User: A phenylalanine beside the active-site cysteine marks this site on a glutaredoxin domain-containing protein from Dictyostelia. The binder is a nanobody, and both chains are numbered sequentially.

Target: MNRYLFKVGTQTTSFLLRSNNQVFRSFSTEKKSILETIDQQVKGNPLVLYMKGTPSAPQCGFSNTVVRILEAEGVGKYESHNVLENDELRDGIKKYGEWPTIPQVYIKGELVGGADIMLNLYKSGELSKMLQDAGIIKN

Starting nanobody: QVQLVESGGGLVQPRGSLRLSCAASGFTFSRWNMSWYRQAPGKEREMVSTISPSGVLTNYSDSVKGRFTISRDNAKNTVYLHMNSLKPEDTAVYYCNADNDEDGPWGQGTQVTVSS

Structure prediction before any mutation:
């Protein structure tokens, strides 16, 4: 049946061997690009926050502002990612969103904005409606 | 080519004021957080203040809160730092930076010296 080899970097070497000995099955899972990973995150969760730090310990004032806004709207648990722990993610989210700054908020797979936009939506009441329409908070 | 050019530094008396400017080019200025940092001799570069792309949100280090004001003019691709009530400990080279993460790019900086 199947065999595998892995390589990291700019060059890949692979070979295959099928053993008839065993149900033993070992796979290479093709490494997902960071853009594919981000796409799965934002599409697989109703709300995703890319930030500096964590919701319990924000590490920049703009990330903290978004966390406070979400808290004020009554958002419970949500998916968050700390870009300070992963340089590939930090660079990748800027490409994925086509927006150079952190934080970034995604609702239903679409970039809503960063701290400036979130604050404007919060003040206008539009954020509440958006979150309700997405099923993230109660009417 | 990203370029950041700081200006407005100089020698000032304690409790005096200065206005720093940073002219930016080579990127979409209005889409970036902009920050001021400073570095005194023998010390690490430290964040002073940051401002969001629209200018609506600002942050300040504790050491400058209430004395310094960051602002920006997106039509002129320029970020400003108004420094009031200056103290000798504010003596440093001041740098502006895009993307408030120390990732660069950096300009040459402008020297601020507060004499006793």
């Amino acid at each position: 049946m199947n065999r595998y080899l892995f390589k990291v970097g700019t060059q890949t070497t692979s070979f295959l061997l099928r053993s008839n000995n065993q149900v033993f099955r070992s796979f290479s899972t093709e490494k997902k690009s960071i853009l594919e990973t981000i796409d799965q995150q934002v599409k697989g969760n109703p709300l995703v926050l890319y930030m500096k730090g964590t919701p319990s310990a924000p590490q920049c004032g703009f990330s903290n502002t978004v966390v406070r806004i979400l808290e004020a709207e009554g958002v419970g648990k949500y998916e968050s990612h700390n870009v300070l722990e992963n340089d590939e993610l930090r660079d990748g989210i800027k490409k994925y969103g086509e927006w150079p700054t952190i934080p970034q908020v995604y609702i239903k797979g679409e970039l809503v904005g960063g701290a400036d936009i979130m604050l404007n939506l919060y003040k206008s009441g539009e954020l509440s409606k958006m979150l309700q329409d997405a099923g993230i908070i109660k009417n | 080519q990203v370029q950041l050019v700081e200006s407005g530094g100089g020698l000032v008396q304690p409790r005096g004021s200065l206005r720093l400017s940073c002219a930016a080019s080579g990127f979409t200025f209005s889409r970036w957080n902009m920050s001021w940092y400073r570095q005194a001799p023998g010390k690490e570069r430290e964040m002073v203040s940051t401002i969001s792309p629209s200018g609506v949100l600002t942050n300040y280090s504790d050491s400058v809160k209430g004395r310094f004001t960051i602002s920006r003019d997106n039509a002129k691709n320029t970020v400003y730092l108004h420094m009031n009530s200056l103290k000798p400990e504010d003596t440093a080279v001041y740098y502006c930076n895009a993307d408030n993460d120390e990732d660069g790019p950096w300009g040459q900086g402008t020297q601020v010296t507060v004499s006793s």

How do they meet?

Advisor: The structures and binding effects here, however plausible, are computed and not measured. That phenylalanine, the target's Phe62, lies against the binder's CDR1 and CDR2. CDR1 also covers the target's Trp99 and Pro100, CDR2 reaches its Asp116, and the acidic CDR3 faces its Lys52, Arg90 and Lys94. Each candidate is compared with the parent, the best design so far.

User: If the parent acquires G55N, which way does binding move?

Advisor: Downward, most likely. The binder's Gly55, in CDR2, only grazes the target's Asp116, and with asparagine there is no reliable pose. The loop may need glycine's backbone freedom.

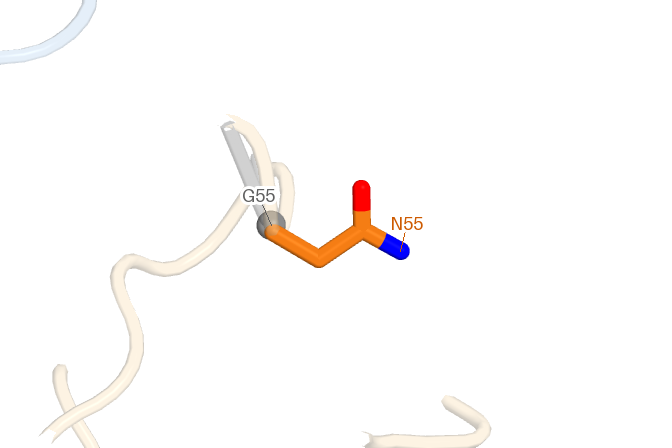
G55N is shown with the old residue gray and the new one orange; target residues, blue in the close-ups, are too distant to appear here. These views use one predicted model apiece and draw its polar contacts as dashes; the text goes by what most predictions agree on, which may be fewer bonds.

User: Do D99V and D103Q together weaken the interaction?

Advisor: Yes, the predicted weakening is large. In CDR3, Asp99 forms a salt bridge with the target's Lys94, and Asp103 with its Arg90. The candidate has no dependable pose, plausibly because neutral side chains cannot pair with this basic patch.

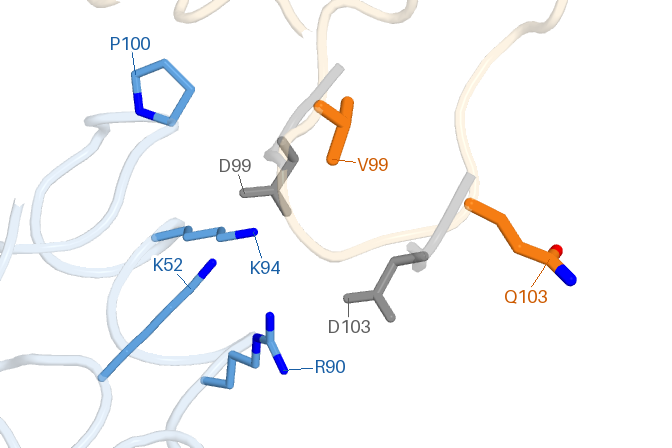
D99V and D103Q are shown with the target's Lys52, Arg90, Lys94 and Pro100.

User: In the model, does P53L tighten or loosen the complex?

Advisor: Neither, so the parent stays. Pro53 in CDR2 just brushes the target's Thr101 and Asp116. Leucine reaches the target's Trp99, but the binder's Asn59 loses contact with the target's Gly61, so gain and loss may cancel.

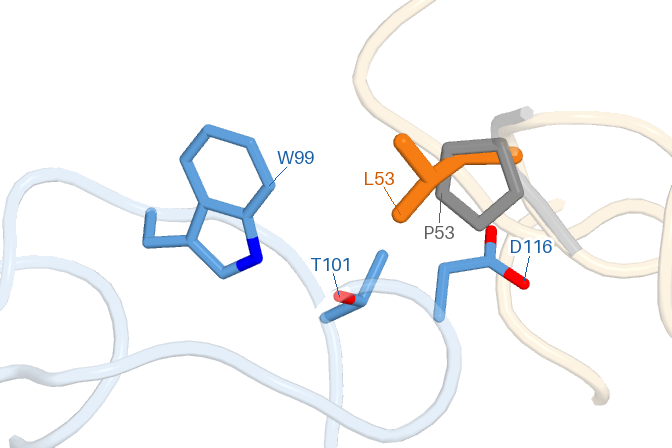
P53L is shown with the target's Trp99, Thr101 and Asp116.

User: Does N100Q weaken or strengthen the association?

Advisor: It is predicted to do neither, and is not kept. The binder's Asn100, in CDR3, hydrogen-bonds to the target's Lys52, whereas the longer glutamine rests against the target's Phe62. That looks like an even trade.

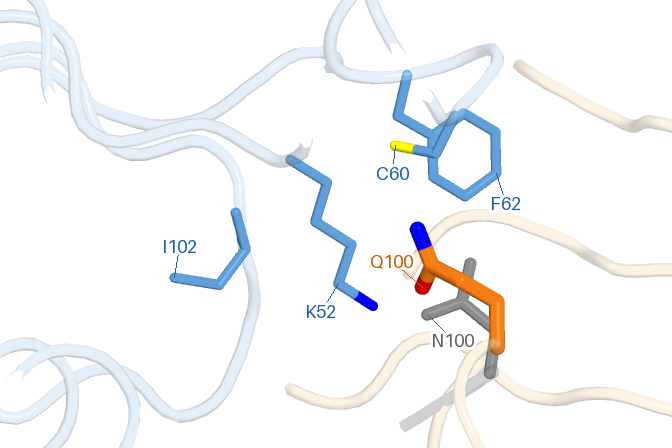
N100Q is shown with the target's Lys52, Cys60, Phe62 and Ile102.

User: I need a binder at least as good as the parent. Does S54D with D101R clear that bar?

Advisor: No, it is predicted to fall far short. Ser54 in CDR2 hydrogen-bonds to the target's Asp116 through both backbone and side chain, and Asp101 in CDR3 pairs with the target's Lys52 and Arg90. No convincing pose emerges. Each substitution would bring like charges together, so either could be responsible.

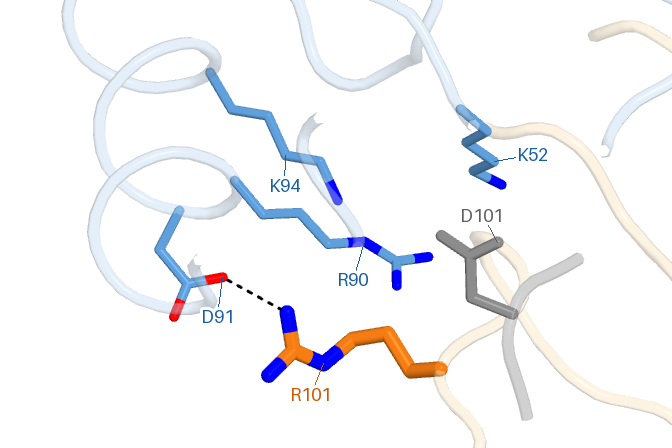
D101R is shown with the target's Lys52, Arg90, Asp91 and Lys94.

User: With R31Y and D99W, does the binder become less sticky?

Advisor: Yes, it is expected to be much less sticky. Arg31 in CDR1 lies against the target's Trp99 and Pro100 and hydrogen-bonds to the backbone of its Glu98. The binder's Asp99 supplies the salt bridge to the target's Lys94. The aromatic pair gives no trustworthy pose, perhaps because bulk cannot replace those polar contacts.

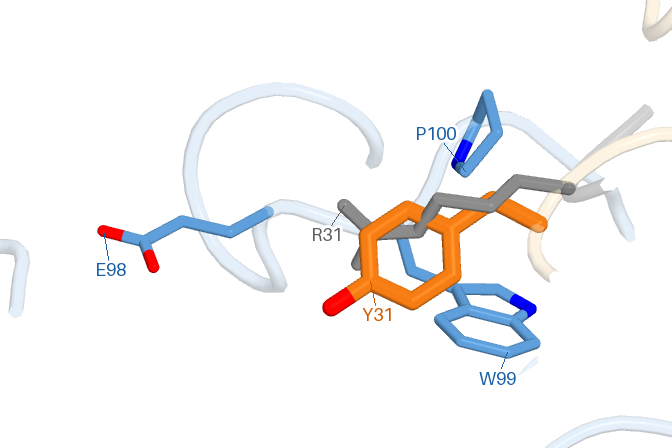
R31Y is shown with the target's Glu98, Trp99 and Pro100.

User: Suppose the parent gains R31K and S54Q. Where does binding go?

Advisor: Probably down, and the pose becomes uncertain. Lysine keeps the charge of the binder's Arg31 but lacks its flat guanidinium group for lying against the target's Trp99. Glutamine may be too long to copy the bonds from the binder's Ser54 to the target's Asp116. The two effects cannot be separated.

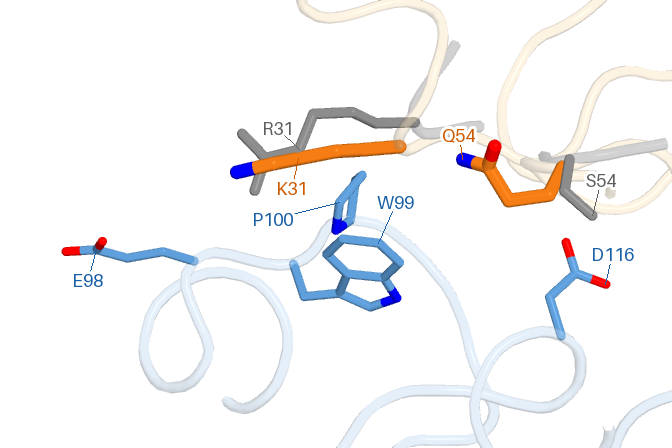
R31K and S54Q are shown with the target's Glu98, Trp99, Pro100 and Asp116.

User: Does L57A weaken the interaction?

Advisor: Yes, the prediction is weaker binding. Leu57 in CDR2 fits against the target's Phe62, Ala115 and Leu119. Alanine yields no settled pose, presumably because a methyl group covers too little of this hydrophobic patch.

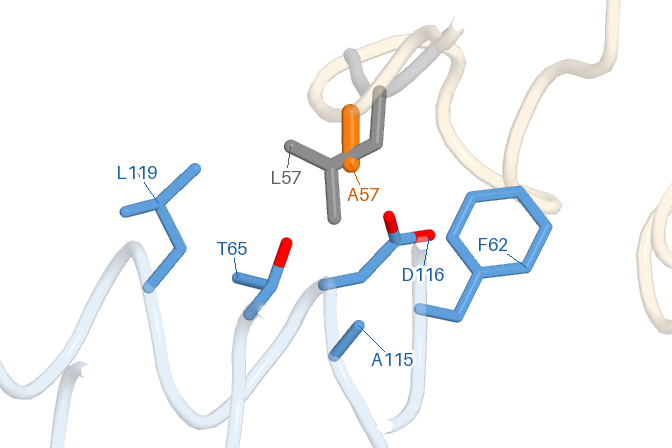
L57A is shown with the target's Phe62, Thr65, Ala115, Asp116 and Leu119.

User: Do P53Y and N100E tighten or loosen the modelled complex?

Advisor: They tighten it greatly, and this candidate becomes the parent. Where proline made only glancing contact, the binder's Tyr53 lies against the target's Trp99 and Asp116. The binder's Glu100 trades asparagine's bond to the target's Lys52 for a backbone hydrogen bond to its Arg90. The binder's Asp99 also gains a salt bridge to Lys52, a backbone bond to Arg90 and contact with the target's Thr101. Aromatic packing and added negative charge could both help, but neither substitution is tested alone.

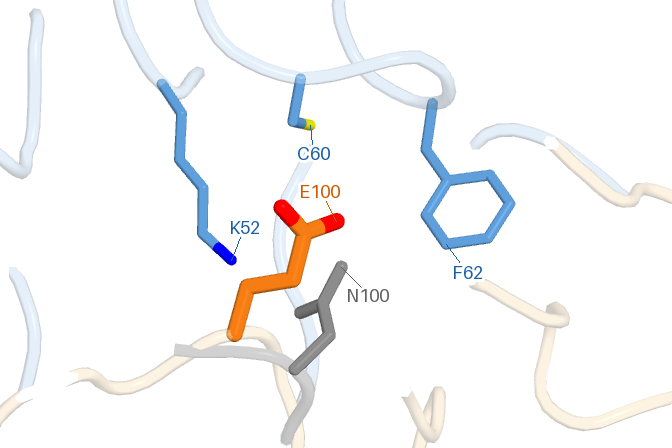
N100E is shown with the target's Lys52, Cys60 and Phe62.

User: Does G55D with D99T weaken or strengthen the association?

Advisor: It weakens it sharply in the prediction. The parent's Asp99 now forms salt bridges with the target's Lys52, Arg90 and Lys94, which threonine cannot do. Replacing the binder's Gly55 also puts an acid near the target's Asp116. Either could explain why no credible pose remains.

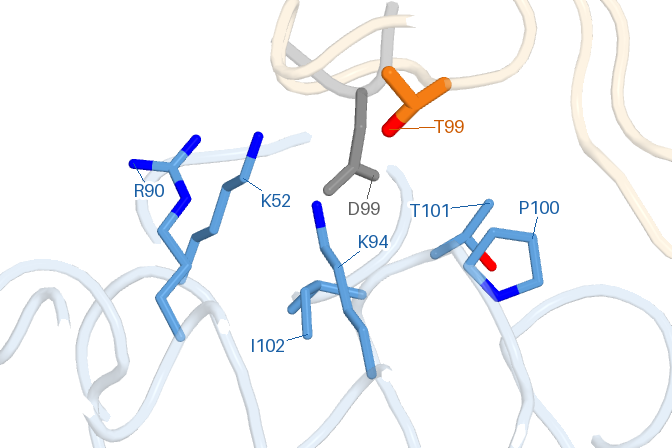
D99T is shown with the target's Lys52, Arg90, Lys94, Pro100, Thr101 and Ile102.

User: Does S52R with G55R at least match the parent?

Advisor: No, its predicted binding is far poorer, with no secure pose. Ser52 in CDR2 sits against the target's Phe62 and hydrogen-bonds to its Asp116, which the binder's Gly55 skims. Arginine could pair with that acid in principle, but these positions may lack the room.

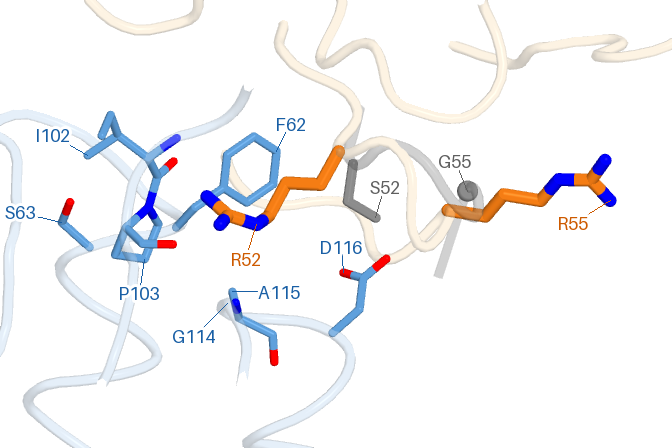
S52R and G55R, laid onto the parent's pose, are shown with target residues including Phe62, Ala115 and Asp116.

User: Does D99E make the binder less sticky?

Advisor: Yes, less sticky according to the model. Glutamate keeps the aspartate's bonds to the target's Lys52 and Ile102, but loses those to its Arg90 and Lys94. The binder's Asp101 also stops packing against Arg90, and its Asn33 loses a hydrogen bond to the Ile102 backbone. The charge is unchanged, so side-chain length seems to matter.

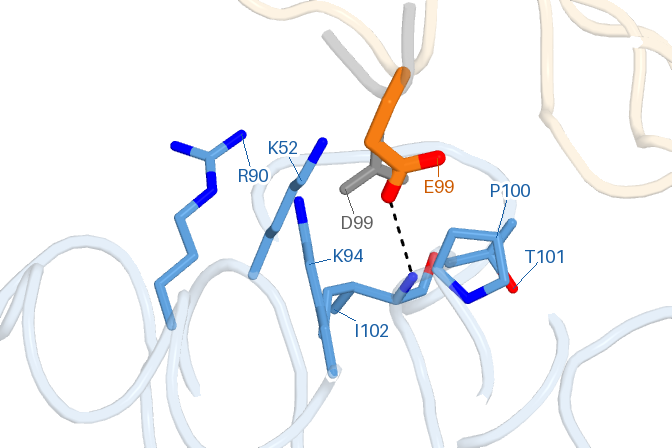
D99E is shown with the target's Lys52, Arg90, Lys94, Pro100, Thr101 and Ile102.

User: If the parent takes on V56I and L57I, which way does binding move?

Advisor: Upward, most likely, and both are carried forward. In CDR2, Val56 hardly reaches the target's Leu119, while Ile56 rests against its Asp116. The binder's Ile57 keeps leucine's contacts with the target's Phe62, Ala115, Asp116 and Leu119. The fit may be snugger, although the binder's Asn33 loses its bond to the target's Ile102, and the binder's Asp99 its contact with the target's Thr101. Neither substitution can be credited alone.

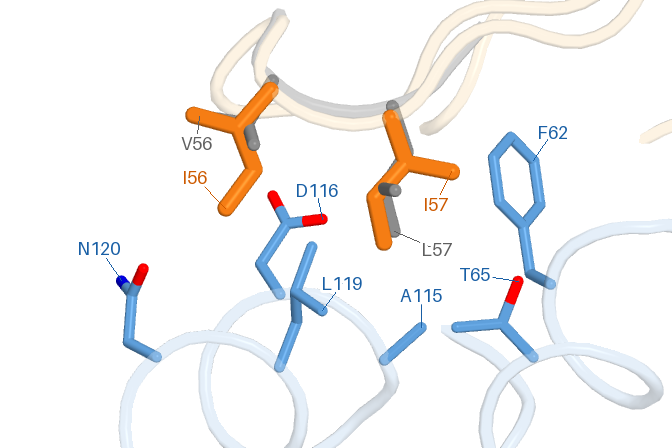
V56I and L57I are shown with the target's Phe62, Thr65, Ala115, Asp116, Leu119 and Asn120.

User: Do D99H and E100T weaken the interaction?

Advisor: Yes, the computed interaction is far weaker. The parent's Asp99 engages the target's Lys52, Arg90 and Lys94, while its Glu100 only skirts the target here. Neither replacement holds a lasting contact, the pose shifts, and the binder's Ile56 leaves the target's Asp116. Removing acids opposite the basic patch is the likely cause.

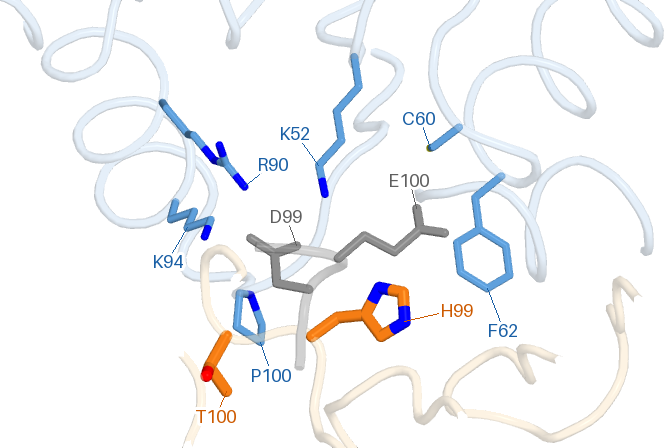
D99H and E100T are shown with the target's Lys52, Cys60, Phe62, Arg90, Lys94 and Pro100.

User: Does N33D tighten or loosen the complex?

Advisor: It tightens the modelled complex, and the substitution is kept. In CDR1, aspartate lies against the target's Phe62 and Thr101 just as asparagine does, so the contacts do not explain the gain.

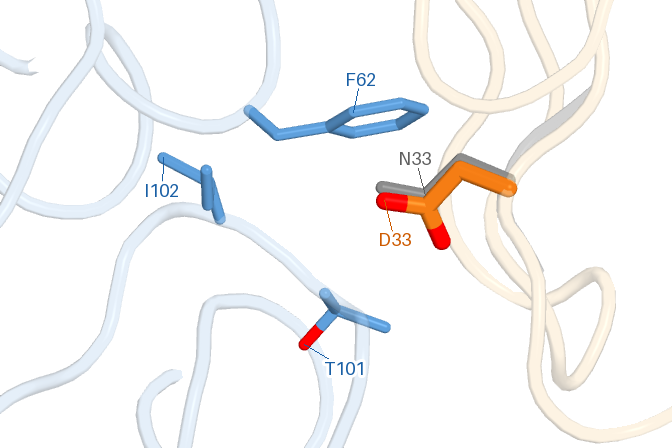
N33D is shown with the target's Phe62, Thr101 and Ile102.

User: Which design is best overall?

Advisor: The one carrying N33D, P53Y, V56I, L57I and N100E. It is predicted to bind far better than the start, with a confidently modelled interface.

Its sequence is: QVQLVESGGGLVQPRGSLRLSCAASGFTFSRWDMSWYRQAPGKEREMVSTISYSGIITNYSDSVKGRFTISRDNAKNTVYLHMNSLKPEDTAVYYCNADEDEDGPWGQGTQVTVSS

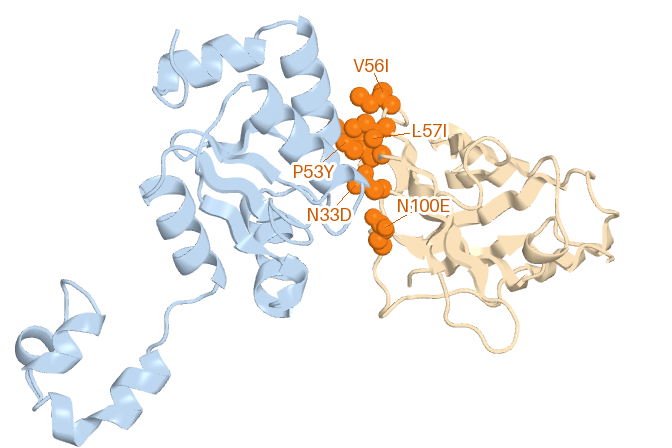
The whole final complex is shown with the target pale blue, the binder pale orange and the side chains that differ from the start as orange spheres.

User: What does this target want from a binder?

Advisor: The predictions favor an acidic CDR3 against the target's Lys52, Arg90 and Lys94, centred on aspartate at binder position 99. Every candidate replacing it fares worse, even with glutamate alone. The binder's Asp103 is a less certain asset, since it ends up near the like charge of the target's Asp87.

They also favor a sizeable aliphatic side chain at binder position 57 against the target's Phe62, Ala115 and Leu119, with isoleucines at 56 and 57 doing best. Small serines at binder positions 52 and 54 hydrogen-bond to the target's Asp116. The binder's Tyr53, introduced together with Glu100, joins its Arg31 against the target's Trp99, and aspartate is preferred to asparagine at binder position 33.

On the binder, the predictions argue against replacing Gly55 or shrinking position 57. More tentatively, since these come from paired substitutions, they discourage enlarging the serines, replacing Arg31 and putting positive charge opposite the basic patch.